The target was a helix-turn-helix protein from Hyphomicrobiales.

Target sequence: MSKLTAFAKFRPSSGMTLDAVAEIFNVDRKTILRWETGETPLPLKRMGEFERVTGFPPHELRPDLASIFGPPTSRPSKLEKTA

Starting nanobody, numbered sequentially along the chain: EVQLLESGGGEVQPGGSLRLSCAASGFTISDYYMSWYRQAPGKQREWVSTILVRGITAYAESVKGRFTISRDNAKNTLYLQMSSLRAEDTAVYYCAASPPGLGGIEGGGGRYPSYWGQGTLVTVKP

Modelled complex:
Amino acid sequence: MSKLTAFAKFRPSSGMTLDAVAEIFNVDRKTILRWETGETPLPLKRMGEFERVTGFPPHELRPDLASIFGPPTSRPSKLEKTA
Amino acid sequence: EVQLLESGGGEVQPGGSLRLSCAASGFTISDYYMSWYRQAPGKQREWVSTILVRGITAYAESVKGRFTISRDNAKNTLYLQMSSLRAEDTAVYYCAASPPGLGGIEGGGGRYPSYWGQGTLVTVKP
């Protein structure tokens, strides 16, 4: 549960069927499943859409990119570049 | 305390219309996924429709084009406008709410949807 992406919680919490979610995002059912499991990361080009549809902030949708979406203090090496 | 109270159910002829209401208290409905479910006698509860936080709506295939979900944020009330009703729409209809995001499920393990009303009966009679 602690490693689960926020997108995996969207379908169960909204009540929508797999087909209904696939229709919203205009992808096939297999793509939704791959996004939910993390087999395929959520495409960055569609991040605004994911945020609008799910209500989840970007750092919960793509935690691997938290340094871009979250607070700037995520790694020490970034402090070395303050110029 | 979160409460959801459905109303507007009743008997209607085939082809008729009803509007269900769900008065919510203890939270702001525009911050939650708001849904309608229904359960016919002897059948599993099924999803009918959801309105998301930003107002995007979705419908079960069996009700598309006949049912409309909406909300009145000033009255903190969810609606389901049902038209072209059929016998197979006979069921107890439930209002349900879930918070979005990981922050709304702190501590994990909660059931989905998180909150349920007690239901309102819709009977479509010949």

All structures and binding outcomes described here were predicted by a model, and none was measured.

## Mutant 1: S98L + I105D

Both swaps lay in the binder's CDR3 loop. S98 rested against target S13 and hydrogen-bonded to its backbone, while I105 grazed target K9. The takeaway was that predicted binding deteriorated, so the starting design remained the current lead.

L98 still touched target S13, and D105 found no lasting partner. Leucine has no hydroxyl, so the missing hydrogen bond was a likely cost.

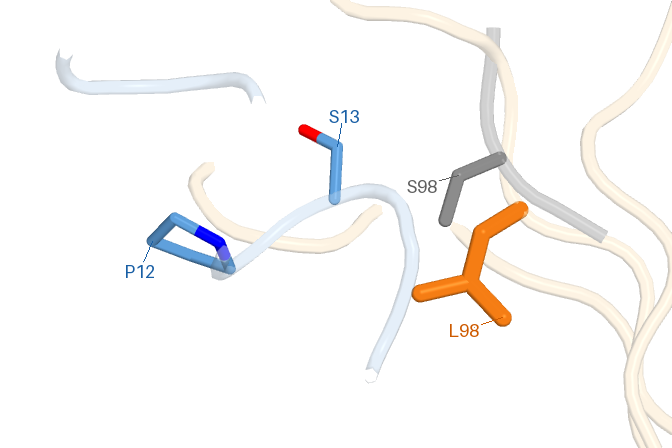
S98L beside target P12 and S13, with the old side chain gray, the new one orange and target residues blue. Here and below, any dashes link polar atoms that lie close in one sampled model; the text goes by what most predictions agree on, which may be fewer bonds.

## Mutant 2: S35G + T50I

Binder S35 in CDR1 and T50 in CDR2 both hydrogen-bonded to the backbone of target S14. These swaps lowered the binder's predicted affinity.

I50 lay against target S14 and M16, but both bonds disappeared, and binder L52 and A58 lost touch with target M16. A new bond from binder Y37 to the target's S14 backbone apparently could not replace the two small hydroxyl side chains.

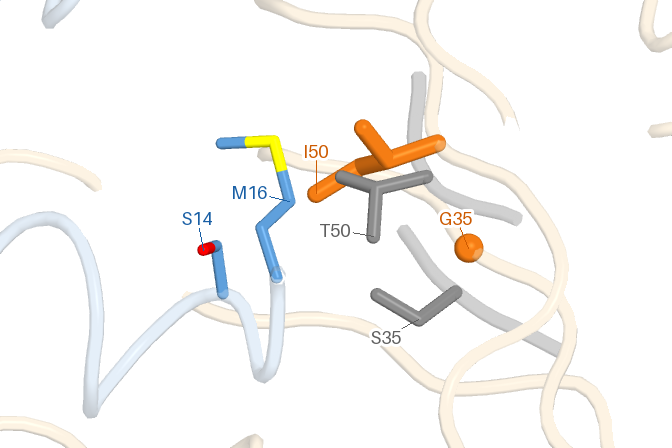
S35G + T50I with target S14 and M16.

## Mutant 3: Y33I + A58W

Binder Y33 in CDR1 nestled among target F10, S13, S14 and T54 and hydrogen-bonded to the T54 backbone. A58 in CDR2 touched target M16. With the current lead as the baseline, the pair greatly lowered predicted affinity.

The mutant could not be placed reliably on the target. Losing the tyrosine ring and hydroxyl, or forcing tryptophan into an alanine's space, could each have been responsible.

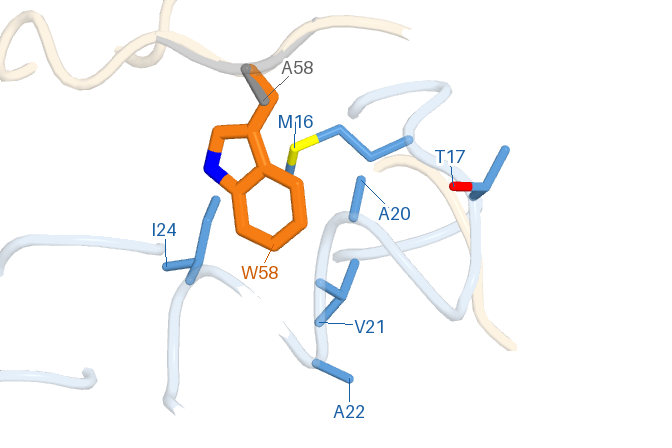
A58W laid onto the earlier design's pose, near target M16, T17, A20 and I24.

## Mutant 4: Y33L + L52N

Binder Y33 was replaced again, now with CDR2's L52, which touched target F10, M16 and V53. The computed result was far weaker binding.

No dependable binding geometry emerged. Both original residues covered target F10, so removing the ring and introducing a polar amide probably left this hydrophobic patch poorly matched.

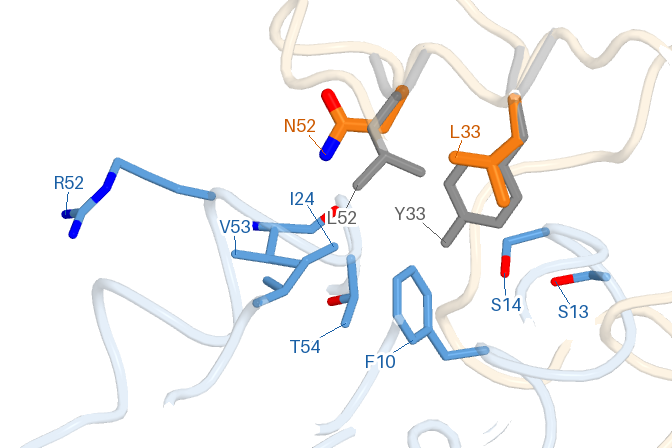
Y33L + L52N laid onto the earlier pose, near target F10, S14, V53 and T54.

## Mutant 5: T50M + A58I

In the binder's CDR2, T50 bonded to the backbone of target S14, and A58 sat against target M16. Following these swaps, the complex was predicted to be much less stable.

Its arrangement was too uncertain to assign contacts. Methionine cannot reproduce threonine's hydroxyl bond, and two larger side chains may have crowded the surface around target M16.

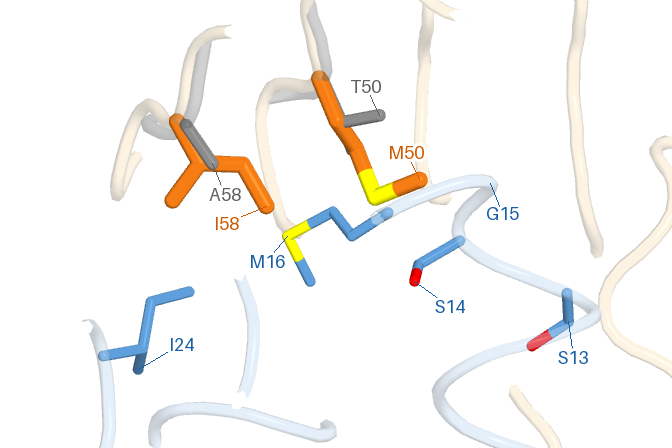
T50M + A58I laid onto the earlier pose, near target S14, G15 and M16.

## Mutant 6: T50Q + L52K

These CDR2 swaps replaced the threonine bonded to target S14 and the leucine against target F10, M16 and V53. As a result, predicted affinity decreased sharply.

The model settled on no convincing placement. Burying charged lysine among hydrophobic residues would be costly, and glutamine may have been too long to recreate threonine's bond.

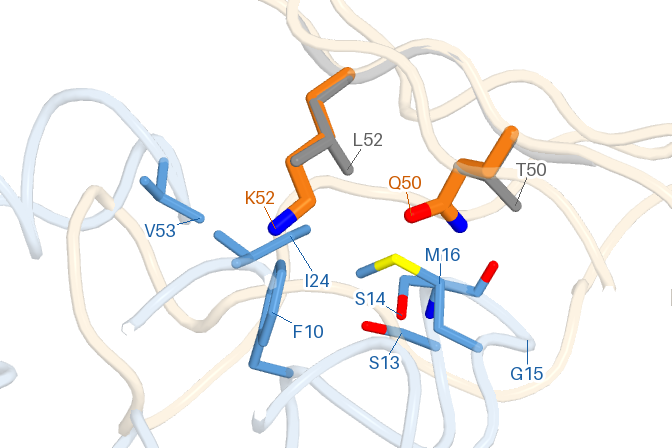
T50Q + L52K laid onto the earlier pose, near target F10, S14, M16 and V53.

## Mutant 7: L102E + E106P

In CDR3, binder L102 touched target A6, K9 and E60, and its backbone hydrogen-bonded to E60. Binder E106 had no consistent partner. The takeaway here was a severe deterioration in predicted binding.

The resulting pose was unreliable. Glutamate at 102 may have repelled target E60, while proline may have restricted the loop's shape.

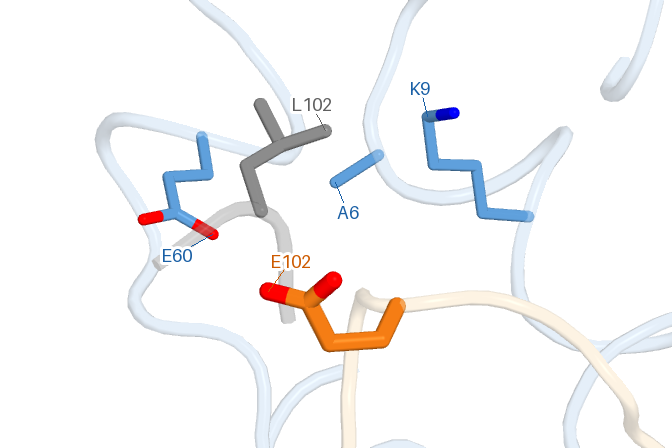
L102E laid onto the earlier pose, near target A6, K9 and E60.

## Mutant 8: P100S + R111Y

Also in CDR3, binder P100 leaned on target F56, whereas R111 made no sustained contact. These swaps raised predicted affinity, and the mutant became the current lead.

Y111 lay against target A8, K9 and P12, while S100 only brushed target T54. Binder L102 left target A6 and K9 and formed a backbone-to-backbone bond with G55. The backbone of binder G109 bonded to target K9, though L52 lost contact with target V53. Removing proline may have let the loop resettle while tyrosine added contact surface, but their contributions could not be separated.

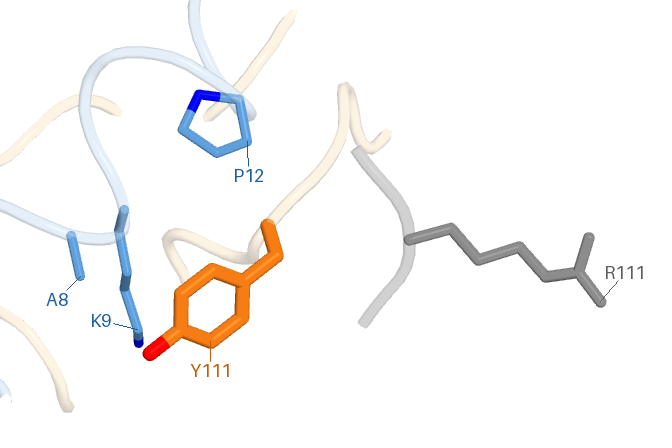
R111Y near target A8, K9 and P12, with the old binder laid onto the new pose.

## Mutant 9: R54Y + L102K

Binder R54 in CDR2 lay against target R52, and L102 in CDR3 touched target G55 and shared a backbone bond with it. Relative to the current lead, the pair raised predicted affinity, and both swaps were carried forward.

Y54 retained the contact with target R52, plausibly replacing repulsion between two arginines with a favorable pairing of ring and cation. K102 kept only the backbone bond, which needs no particular side chain.

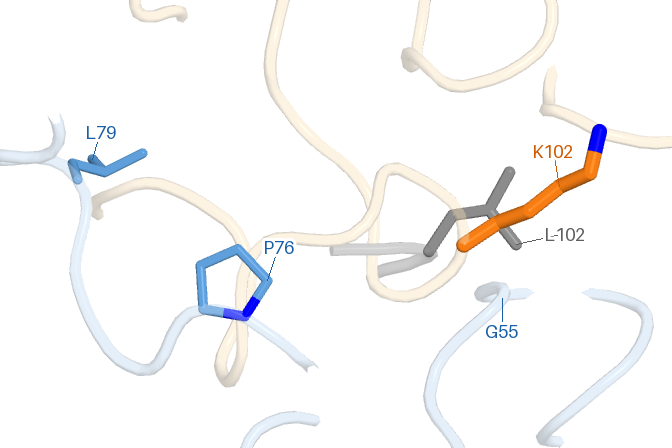
L102K with target G55, P76 and L79.

## Mutant 10: G110T + Y112M

In CDR3, binder G110 skimmed target K9 and S13, and Y112 skimmed target P12 and S13. Computed binding was essentially unaltered, and the swaps were not kept.

T110 and M112 also made only glancing contacts, suggesting tolerant positions at the rim. Backbone bonds from binder G107 to target E60 and from binder G109 to target K9 vanished at little apparent cost.

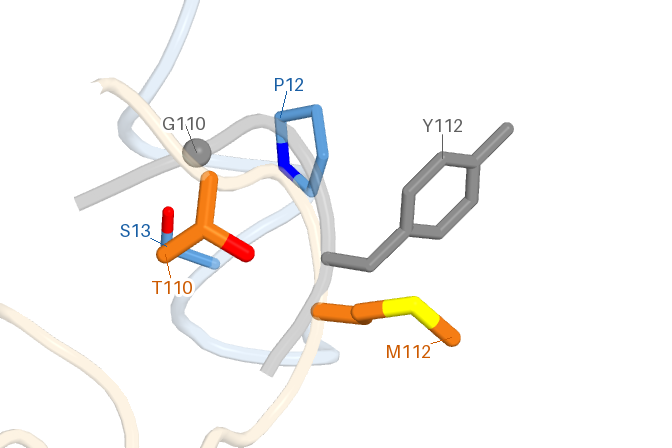
G110T + Y112M with target P12 and S13.

## Mutant 11: I56F + I105W

Binder I56 in CDR2 touched target I24 and V53, while I105 in CDR3 had no steady partner. Following these swaps, the modelled complex was less stable.

F56 on the binder reached target V53 but no longer I24, and W105 merely grazed target E60. Binder G101 gained a backbone bond with target T54, evidently not enough to compensate. Branched isoleucine may have fitted the hydrophobic surface better than a flat ring.

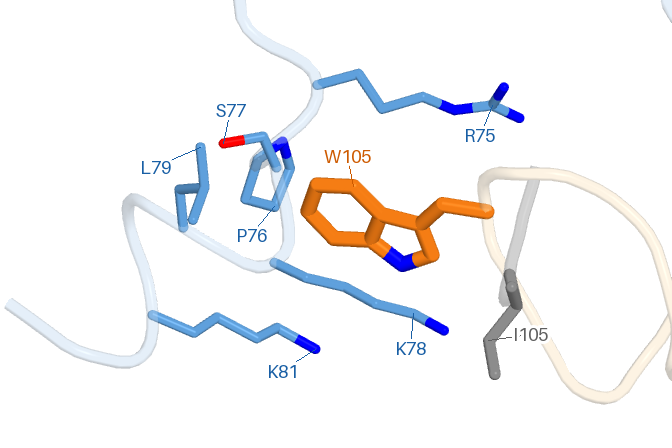
I105W near target R75, P76, S77, K78, L79 and K81.

## Mutant 12: Y33L + G110A

Binder Y33 still contacted target F10, S13, S14 and T54, while G110 lightly touched target K9 and S13. As a result of the swaps, expected affinity decreased steeply.

L33 kept target F10 and S14 but lost S13 and T54, including the hydrogen bond. A110 made the same faint contacts as glycine. This pointed to tyrosine's reach and hydroxyl as the main losses, although a cost from alanine could not be excluded.

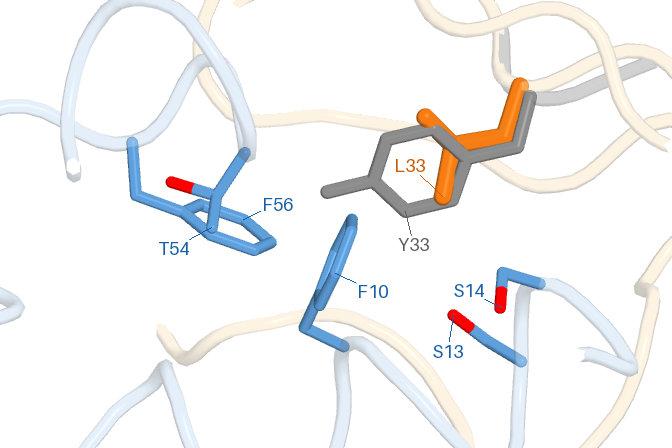
Y33L with target F10, S13, S14, T54 and F56.

## Mutant 13: L52F + G108Y

Binder L52 in CDR2 rested on target F10 and M16, and G108 in CDR3 brushed target F56. The takeaway for this pair was that predicted binding deteriorated greatly.

No trustworthy pose was found. Phenylalanine preserved hydrophobicity but may have been too bulky, and tyrosine may have disrupted a loop shape that depended on glycine.

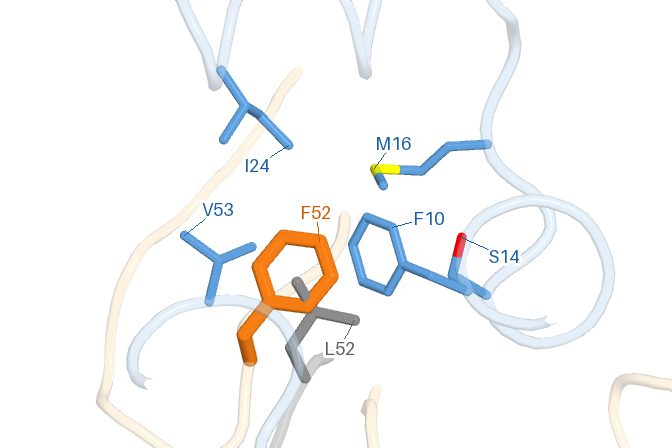
L52F with target F10, S14, M16, I24 and V53.

## Mutant 14: G110P + Y111F

In CDR3, binder G110 grazed target K9 and S13, and Y111 lay against target A8, K9 and P12. These swaps lowered predicted affinity drastically.

The binder's placement became uncertain. Since phenylalanine preserves the aromatic ring, the likelier cause was exchanging flexible glycine for rigid proline, though neither swap was tested alone.

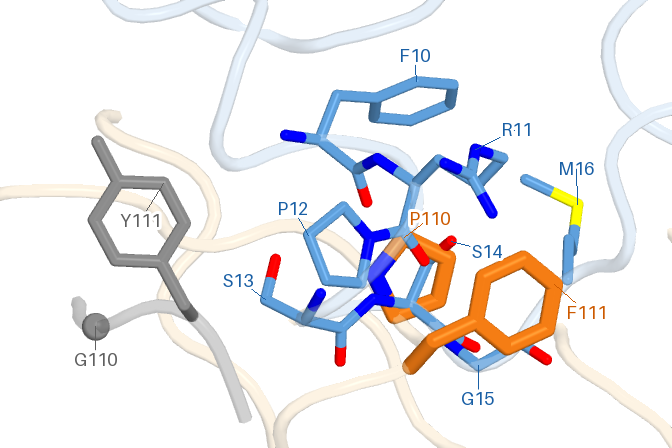
G110P + Y111F laid onto the earlier pose, near target F10 through M16.

## Mutant 15: Y111R + P113A

Binder Y111, lying against target A8, K9 and P12, reverted to arginine. Nearby in CDR3, P113 had only brushed target P12 and S13. With the current lead as the baseline, the swaps raised predicted affinity, and this mutant took its place.

R111 barely reached target S13, A113 had no lasting contact, and the bonds from binder G107 and G109 disappeared. In exchange, the backbone of binder P99 bonded to target S13, that of G101 bonded to the target's T54 backbone, and binder T50 touched target M16. Removing another proline may have helped the early part of CDR3 settle, making the tyrosine dispensable.

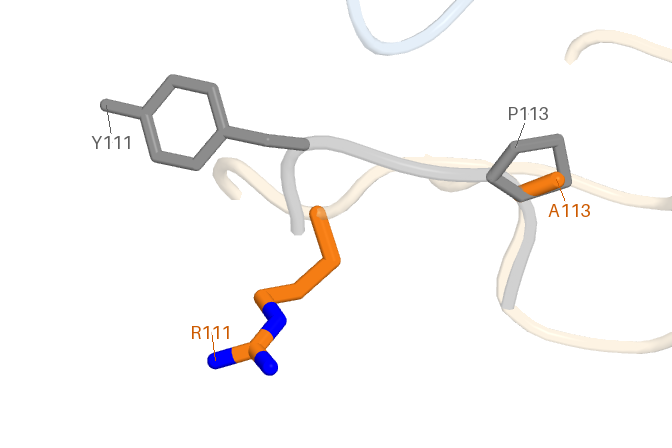
Y111R + P113A, with the old binder laid onto the new pose and no target residue close enough to be drawn.

## Mutant 16: Y33S + G101M

Binder Y33 in CDR1 and G101 in CDR3 both bonded to the backbone of target T54, with Y33 also covering target F10, S13 and S14. Computed binding was far weaker.

S33 made no sustained contact, and binder P99 lost its bond to target S13. M101 reached target G55 and F56, but this apparently could not offset the gap left by tyrosine.

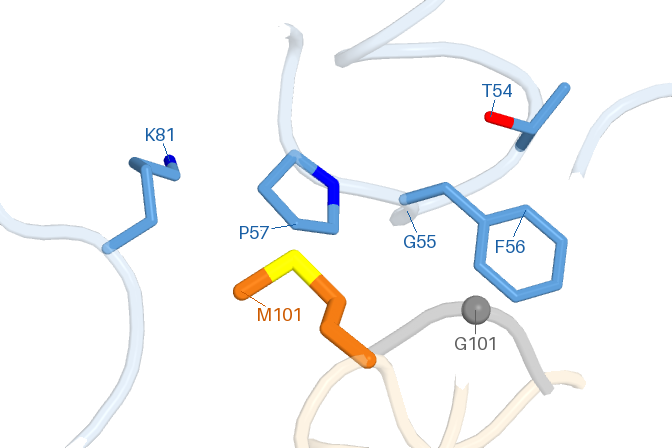
G101M with target T54, G55, F56 and P57.

## Mutant 17: Y33V + K102E

Binder Y33 sat among target F10, S13, S14 and T54, whereas K102 in CDR3 now only skimmed target T54, G55 and F56. Following the swaps, the predicted complex was much less stable.

Its contacts could not be read with confidence. Valine probably lacked tyrosine's reach, and glutamate may again have been unwelcome near target E60.

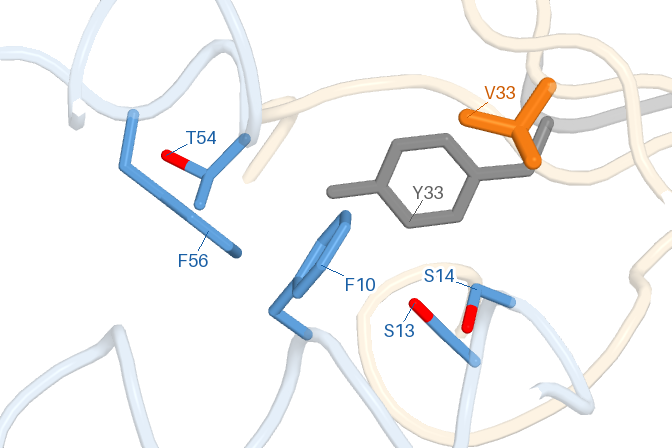
Y33V with target F10, S13, S14, T54 and F56.

## Mutant 18: A58M + G110W

Binder A58 in CDR2 touched target M16, and G110 in CDR3 grazed target K9. As a result of enlarging both, predicted affinity decreased greatly.

No reliable docking arrangement emerged. Methionine may have crowded target M16, or tryptophan may have displaced CDR3.

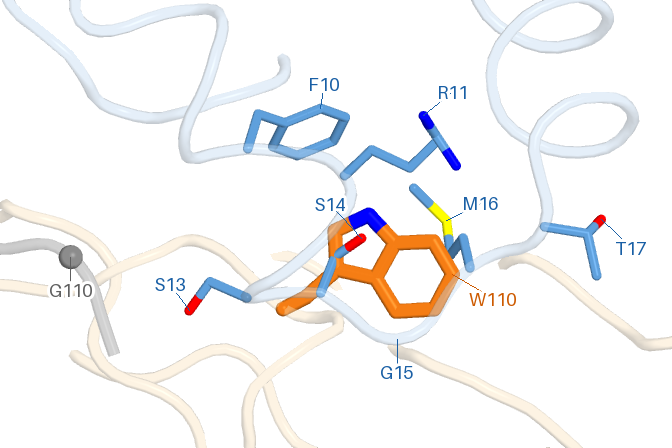
G110W laid onto the earlier pose, near target F10, R11, S13, S14 and M16.

## The best design and what this target favors

Mutant 15 was the best design overall, with predicted binding far better than the start. It carried R54Y + P100S + L102K + P113A, position 111 having returned to arginine.

Final sequence: EVQLLESGGGEVQPGGSLRLSCAASGFTISDYYMSWYRQAPGKQREWVSTILVYGITAYAESVKGRFTISRDNAKNTLYLQMSSLRAEDTAVYYCAASPSGKGGIEGGGGRYASYWGQGTLVTVKP

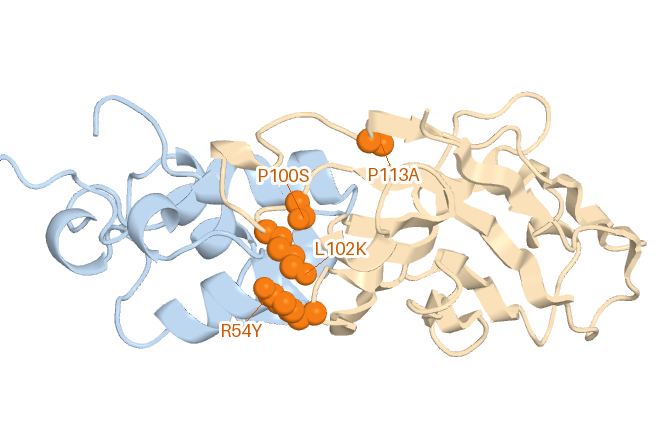
The whole final complex, with the target pale blue, the binder pale orange and side chains that differ from the start as orange spheres.

Because swaps always came in pairs, preferences at single positions remained inferences. The predictions most consistently favored tyrosine at binder position 33, covering target F10, S13 and S14 while bonding to the T54 backbone. Every mutant that replaced it fared far worse. They also favored small hydroxyl side chains at binder 35, 50 and 98, bonding to the backbone of target S13 and S14.

The target's hydrophobic patch of F10, M16, I24 and V53 was best matched by medium aliphatic residues at binder 52 and 56 and a small alanine at 58. The binder's framework added W47 against target G15, M16, T17 and A20, and a salt bridge from K64 to target E23, although neither was varied.

Around that core, the predictions favored tyrosine at binder 54 facing target R52, together with lysine at 102, and a CDR3 without prolines at 100 and 113. That loop finally bonded to target S13, T54 and E60 through the backbone of binder P99, G101 and I105. They disfavored mutants carrying polar or aromatic residues at binder 52, bulk at 58, glutamate at 102, or new prolines at 106 or 110.